# Fitting a minibinder to a MerR family regulator

How do you cover a helical protein surface where hydrophobic side chains sit among polar ones? Burying the former pays, while burying the latter without hydrogen-bond partners costs energy. That is the problem facing a 68-residue minibinder against a putative MerR family transcriptional regulator from Actinomycetes. All structures and binding effects here are computed rather than measured, and may be mistaken.

Target sequence: MKSTALTIGQVAEQFGLPTHVLRHWESVGLLHPTRVAGDRRRYTHDDLTRVASIVIAKQAGLPLKDIGTFLAAGDPAARKEVLHRNHRALQAKMAALRAALDLLEAGMNCSHEDITTCPNYRAHLARVGQQGPTSE

Starting binder: MDYDEMFDELLSILLAALRGEMPPEEAARRAERLIEEYERSGGREISDSLKDFLYLFEMFYRAAEENQ

Computed backbone of the complex, before any changes:
Amino acid sequence: MKSTALTIGQVAEQFGLPTHVLRHWESVGLLHPTRVAGDRRRYTHDDLTRVASIVIAKQAGLPLKDIGTFLAAGDPAARKEVLHRNHRALQAKMAALRAALDLLEAGMNCSHEDITTCPNYRAHLARVGQQGPTSE
Amino acid sequence: MDYDEMFDELLSILLAALRGEMPPEEAARRAERLIEEYERSGGREISDSLKDFLYLFEMFYRAAEENQ
């Protein structure tokens, strides 16, 4: 339909997004809406599906770089690899958070002494030092 | 049914699910029926970008539903 293309304001309202978010996605190469008279953006149906895809992927916790890779991938295996990589990254973050929680819990359960002398705290600290974040 | 009509309705269904206004399972069923009707009416193949979106919707909303 000749009048189905939406303005940036209409897209922003439809998706519940600020217009500056849509402009940012364009600036990083995720969106390429057509420009018409007066340098105004127009969003086609393919542009709208792309906005929707970005929204869902962001809700799932994917950073914009990986969203771009996912959407640019030409086959299902490449897309699945992006998801596997992000799953591995989230698991690593969960393990790091778990270790941090264990350290805090050891300190919270250490009764009346300085936490730095607590055996449970020192044991957790030693384990983090051996298997914690890489020095790189 | 023409492509534009199908697309507008499909997007409306999926956005309702994104806003929590419709259960994701219901949105998936409505989307599937809508696409089947479009294809049965002689509609041409849906775009690769729309296929990719439907794939993302299925994956992410089914995973979220299982966590609840």
């Amino acid at each position: 339909m000749k009048s189905t293309a939406l303005t940036i304001g209409q897209v922003a309202e439809q998706f519940g997004l600020p217009t500056h978010v849509l402009r940012h996605w364009e600036s990083v190469g995720l969106l390429h809406p057509t420009r018409v008279a007066g340098d105004r953006r127009r969003y086609t149906h393919d542009d709208l599906t792309r906005v929707a895809s970005i929204v869902i992927a962001k809700q799932a916790g994917l950073p914009l770089k990986d969203i771009g890779t996912f959407l640019a991938a030409g086959d299902p295996a490449a897309r699945k690899e992006v998801l596997h990589r992000n799953h591995r990254a989230l698991q690593a973050k969960m393990a790091a958070l778990r270790a941090a929680l264990d350290l805090l819990e050891a300190g919270m359960n250490c009764s009346h002494e300085d936490i730095t002398t607590c055996p449970n705290y020192r044991a957790h600290l030693a384990r983090v030092g051996q298997q914690g974040p890489t020095s790189e | 049914m023409d492509y534009d009509e199908m697309f507008d309705e499909l997007l409306s269904i999926l956005l309702a699910a994104l806003r929590g206004e419709m259960p994701p399972e219901e949105a998936a069923r409505r989307a599937e029926r809508l696409i089947e009707e479009y294809e049965r009416s002689g509609g041409r193949e849906i775009s690769d970008s729309l296929k990719d979106f439907l794939y993302l919707f299925e994956m992410f909303y089914r995973a979220a539903e299982e966590n609840q």

The binder engages through helices 1 and 3. Each trial mutates the current lead, initially this starting design, and is judged against it.

## Trial 1: Y3F + F60R

Y3 on helix 1 grazes target H45, while F60 on helix 3 nestles among target I56, A60, L62 and L83. The pair sharply decreases predicted affinity. No reliable pose emerges, plausibly because arginine brings charge into a hydrophobic patch.

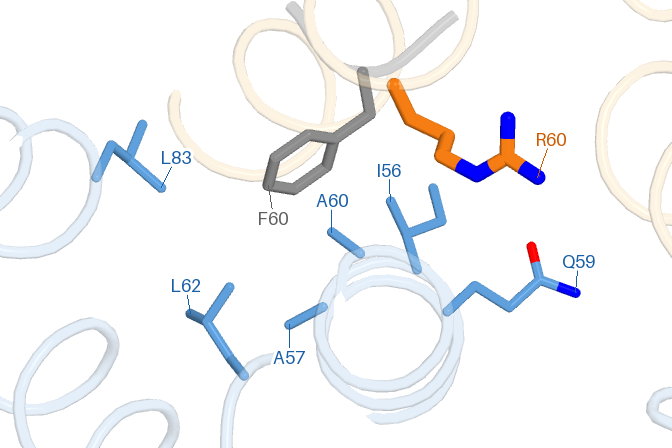
F60R near target I56, A60, L62 and L83, with the old side chain gray, the new one orange and target residues blue. In every panel, a dashed line is a polar contact in that particular model; the text counts only contacts that most of the models share.

## Trial 2: R19L + F57I

R19 on helix 1 hydrogen-bonds to the backbone of target Q14, and F57 on helix 3 rests on target I56. Should both mutations be adopted, the target is expected to be held far more weakly. The binder's placement becomes uncertain. Leucine cannot supply that side-chain hydrogen bond, and isoleucine has less reach than phenylalanine, so either could be responsible.

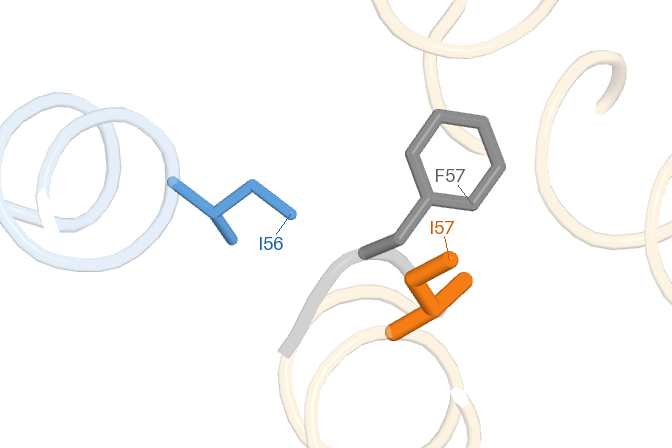
F57I beside target I56.

## Trial 3: L15H + L56R

L15 on helix 1 lies against target Q14 and F15, and L56 on helix 3 against target S53 and F70. With these mutations, the modelled complex seems much more loosely bound. It has no dependable geometry, perhaps because both helices trade a hydrophobic contact for a polar group.

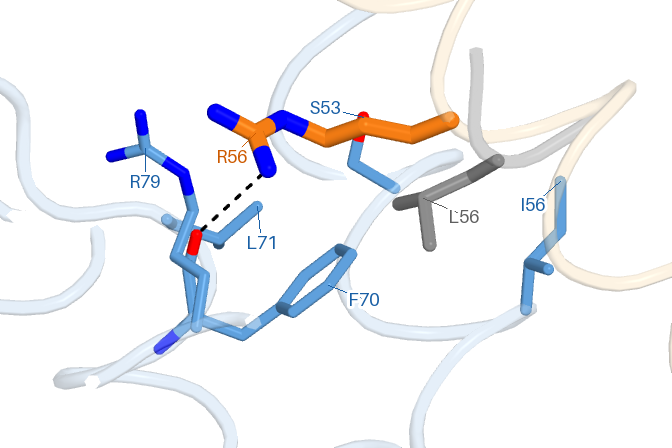
L56R near target S53, I56 and F70.

## Trial 4: D8N + F60Y

D8 on helix 1 has no lasting partner, whereas F60 covers the target's hydrophobic patch. The change lowers predicted affinity. N8 remains unengaged, and Y60 meets target I56, Q59 and A60 but loses L62 and L83. Binder F7 also leaves target T49. The added hydroxyl may steer the ring away from its nonpolar partners.

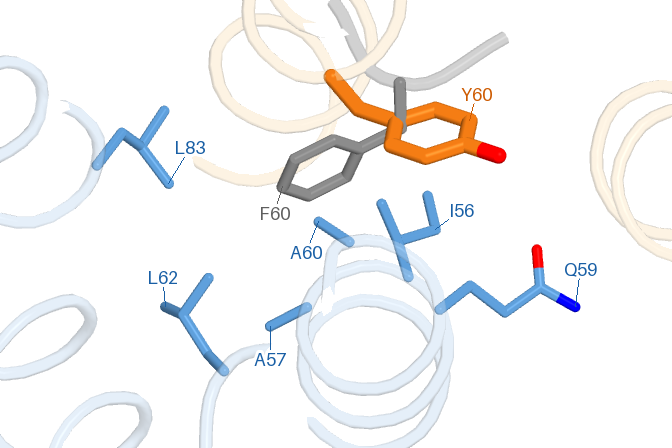
F60Y among target I56, Q59, A60, L62 and L83.

## Trial 5: S49A + D52E

On helix 3, S49 hydrogen-bonds to target D46 and T49, while D52 makes no persistent contact. Adopt both mutations, and the target is predicted to be held more tightly. This becomes the current lead.

A49 simply rests against target D46, E52 stays free, and binder F7 and L50 loosen from target T49. These contacts do not explain the gain. One possibility is that alanine and glutamate both favor a helix more than the residues they replace.

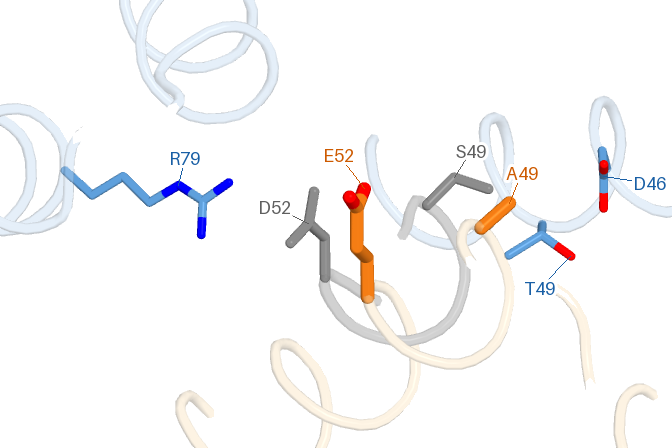
S49A + D52E with target D46, T49 and R79.

## Trial 6: Y3S + F60L

Y3 skims target H45, and F60 now touches target A57 as well as I56, A60, L62 and L83. With this pair, the computed complex seems looser. S3 finds no stable partner, and L60 retains only target I56 and A60. Other packing shifts, and binder L18 loses its backbone hydrogen bond to target Q59. Leucine is probably too small to span the patch.

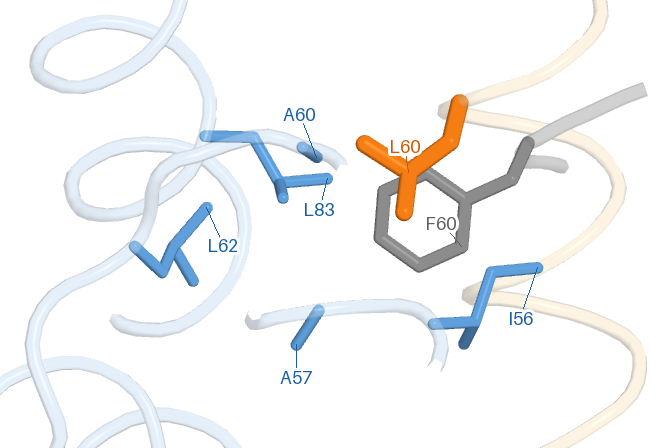
F60L among target I56, A57, A60, L62 and L83.

## Trial 7: Y3F + L56Q

Y3 sits at the fringe of target H45, and L56 leans on target F70. These mutations greatly reduce predicted affinity, leaving no trustworthy pose. Glutamine, like arginine earlier, may be too polar beside that aromatic ring, although neither substitution was tested alone.

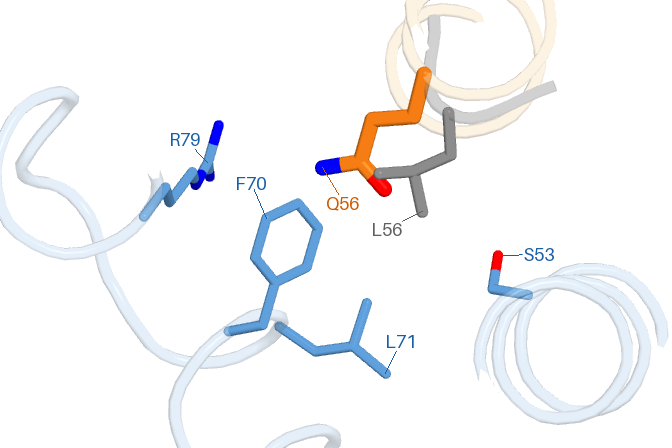
L56Q overlaid on the earlier design's pose, near target S53, F70 and L71.

## Trial 8: D4W + L50R

D4 on helix 1 contacts target H45, and L50 on helix 3 brushes target T49. Should these be adopted, the predicted hold on the target is far weaker. With no convincing pose, the cause is unclear, though tryptophan's bulk and arginine's charge are both candidates.

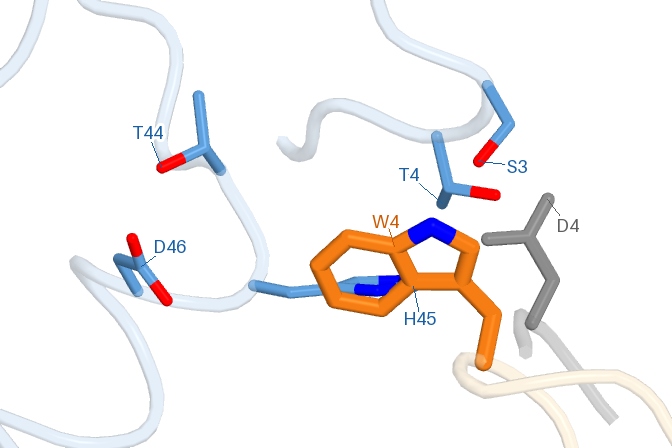
D4W overlaid on the earlier design's pose, near target T4, H45 and D46.

## Trial 9: A49N + L50V

A49 sits against target D46, and L50 only just reaches target T49. With both replaced, the modelled complex seems less tightly bound. N49 shifts to target T49, V50 stays marginal, and binder L18 loses its backbone bond to target Q59. Asparagine and valine are poorer helix formers, which would fit the interpretation of trial 5.

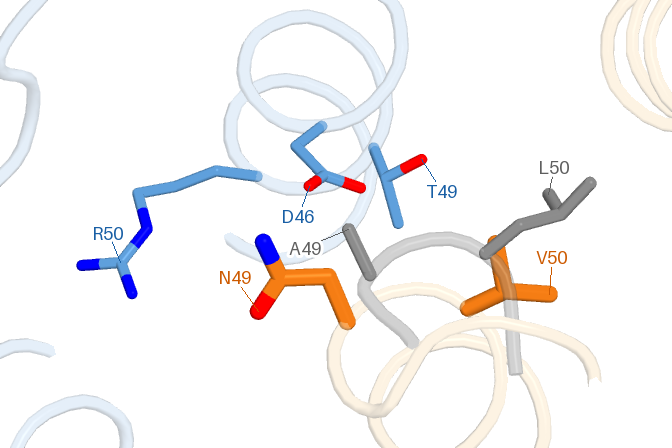
A49N + L50V beside target D46, T49 and R50.

## Trial 10: F7Y + L11I

On helix 1, F7 presses against target H45 and L48, while L11 lightly touches target Q14, F15 and L48. The pair decreases predicted affinity. Y7 keeps its packing and adds hydrogen bonds to target T49 and the H45 backbone, while I11 grazes target Q14 and A52. The new bonds may not repay the cost of stripping water from the hydroxyl, or branched isoleucine may suit the helix less.

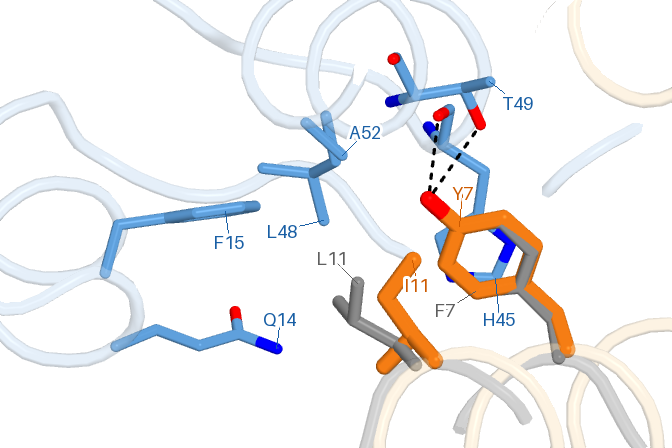
F7Y + L11I with target Q14, H45, L48, T49 and A52.

## Trial 11: S47A + F53Y

Loop residue S47 hydrogen-bonds to target D46, and F53 on helix 3 covers target T49, A52 and S53. With these adopted, the target is expected to be held much more weakly. No clear pose results. Alanine removes a bonding hydroxyl, and tyrosine may crowd the target helix.

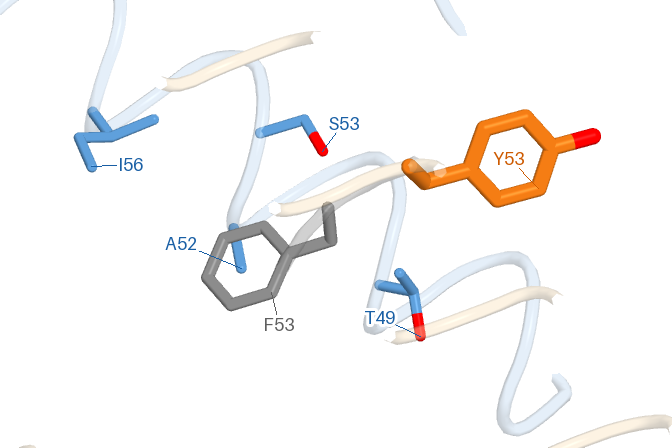
F53Y overlaid on the earlier design's pose, against target T49, A52, S53 and I56.

## Trial 12: M59Q + F60L

M59 on helix 3 bridges target F70 and L83, next to F60 on its patch. With both mutated, the computed complex seems more loosely bound. Q59 disengages, and L60 again reaches only target I56 and A60. Reduced hydrophobic coverage is the likely cost.

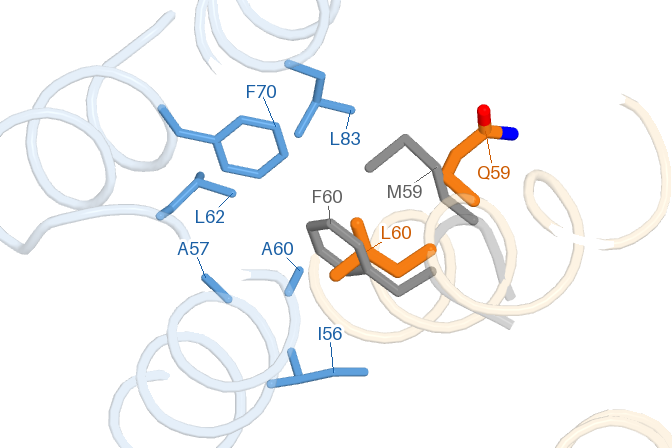
M59Q + F60L near target I56, A60, F70 and L83.

## Trial 13: D8M + F53L

D8 has a glancing contact with target H45, and F53 lies across target T49, A52 and S53. The change increases predicted affinity, and both mutations join the current lead.

L53 keeps the same partners, while M8 brushes target L6, Q14 and L48. Binder F7 regains target T49, though A49 and F60 lose target D46 and A57, respectively. Leucine may fit more comfortably, and methionine may suit the nearby leucines better than a carboxylate does.

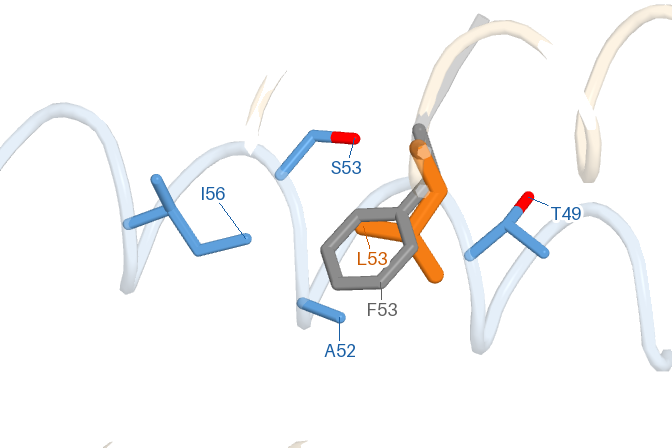
F53L against target T49, A52, S53 and I56.

## Trial 14: D4L + L15F

D4 abuts target H45, and L15 meets target Q14 and F15. Should this pair be adopted, the predicted grip weakens greatly. The binder cannot be placed reliably. Phenylalanine may be too bulky here, or position 4 may need its polar group.

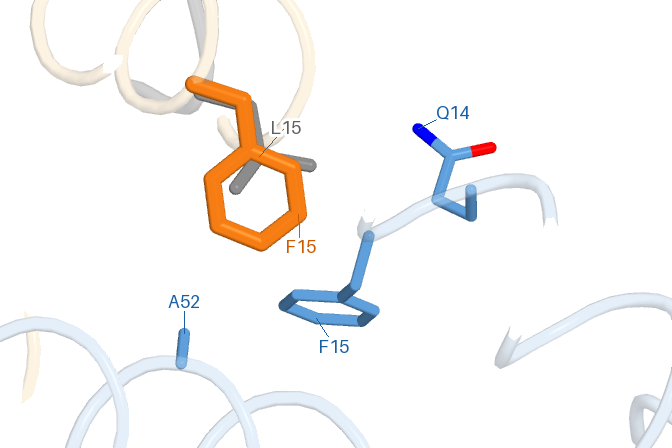
L15F overlaid on the earlier design's pose, near target Q14, F15 and A52.

## Trial 15: D4W + F57H

D4 touches target H45, and F57 covers target I56. With these mutations, the modelled complex seems far looser. Yet W4 spreads over target T4, L6, T44, H45 and L48, and H57 still meets target I56. Binder R19 gains a bond to the target F15 backbone, while L15 loses target Q14. Contacts alone do not explain the drop, but histidine may be too polar a cover for isoleucine.

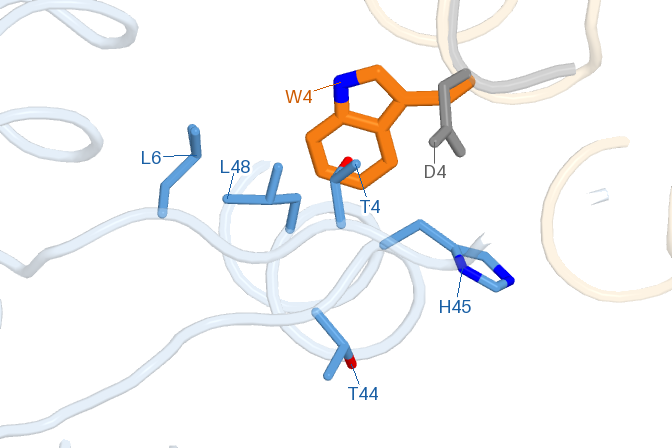
D4W near target T4, L6, T44, H45 and L48, with the old binder overlaid on the new pose.

## Trial 16: L11Y + L15V

Both leucines lie against target Q14 and F15, and L11 also reaches target L48. The pair raises predicted affinity and is carried forward.

Both new residues keep those partners, and Y11 adds a hydrogen bond to target Q14. Binder D4 gains target S3 and a bond to the T4 backbone, M8 settles on target T4, and F7 leaves target T49. The smaller valine may make room for tyrosine one helical turn away.

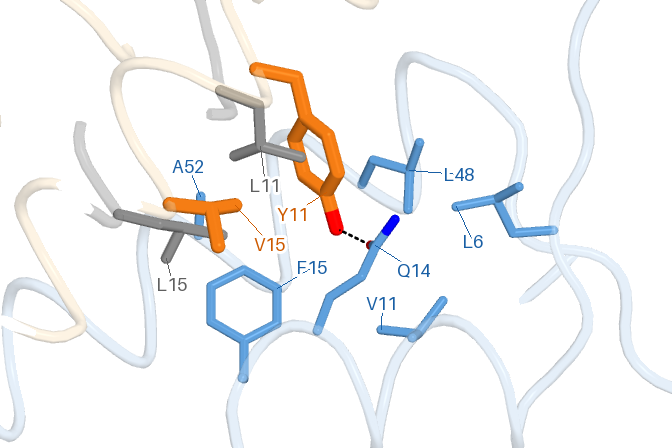
L11Y + L15V near target Q14, F15 and L48.

## The resulting design

The best design combines S49A + D52E + D8M + F53L + L11Y + L15V. It is predicted to bind far better than the start, with a confidently modelled interface.

Final binder: MDYDEMFMELYSILVAALRGEMPPEEAARRAERLIEEYERSGGREISDALKELLYLFEMFYRAAEENQ

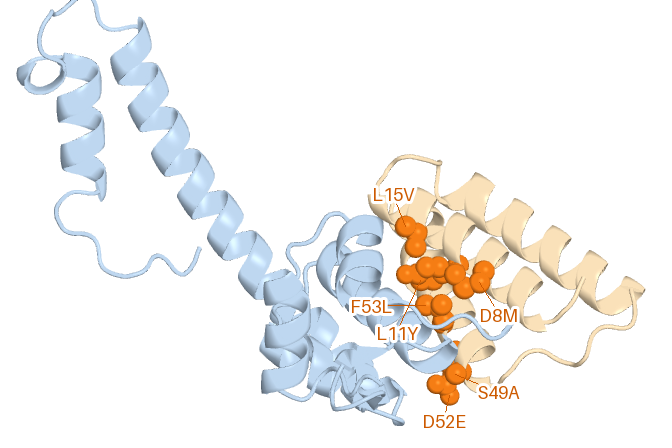
The final complex, with the target pale blue, the binder pale orange and side chains that differ from the start as orange spheres.

## What this target wants

Every mutation came paired, so individual preferences are inferences. On binder helix 3, the predictions favor a hydrophobic face: L53 against target A52, L56 against F70, F57 against I56, and F60 spanning I56, A60 and L83. Binder Y61 bonds to target Q59, and helix formers seem to suit positions 49 and 52.

On helix 1, they favor mixed chemistry. Binder F7 and M8 cover target L48, compact V15 meets target F15, and L18 covers target V55 and I56. Hydrogen bonds run from binder D4 to target T4 and H45, Y11 to Q14, and R19 to the E13 and Q14 backbone.

The predictions argue against polar replacements at binder positions 56, 57, 59 and 60, smaller side chains at 57 and 60, rings at 15, tyrosine at 7 or 53, and hydrophobic replacements for D4.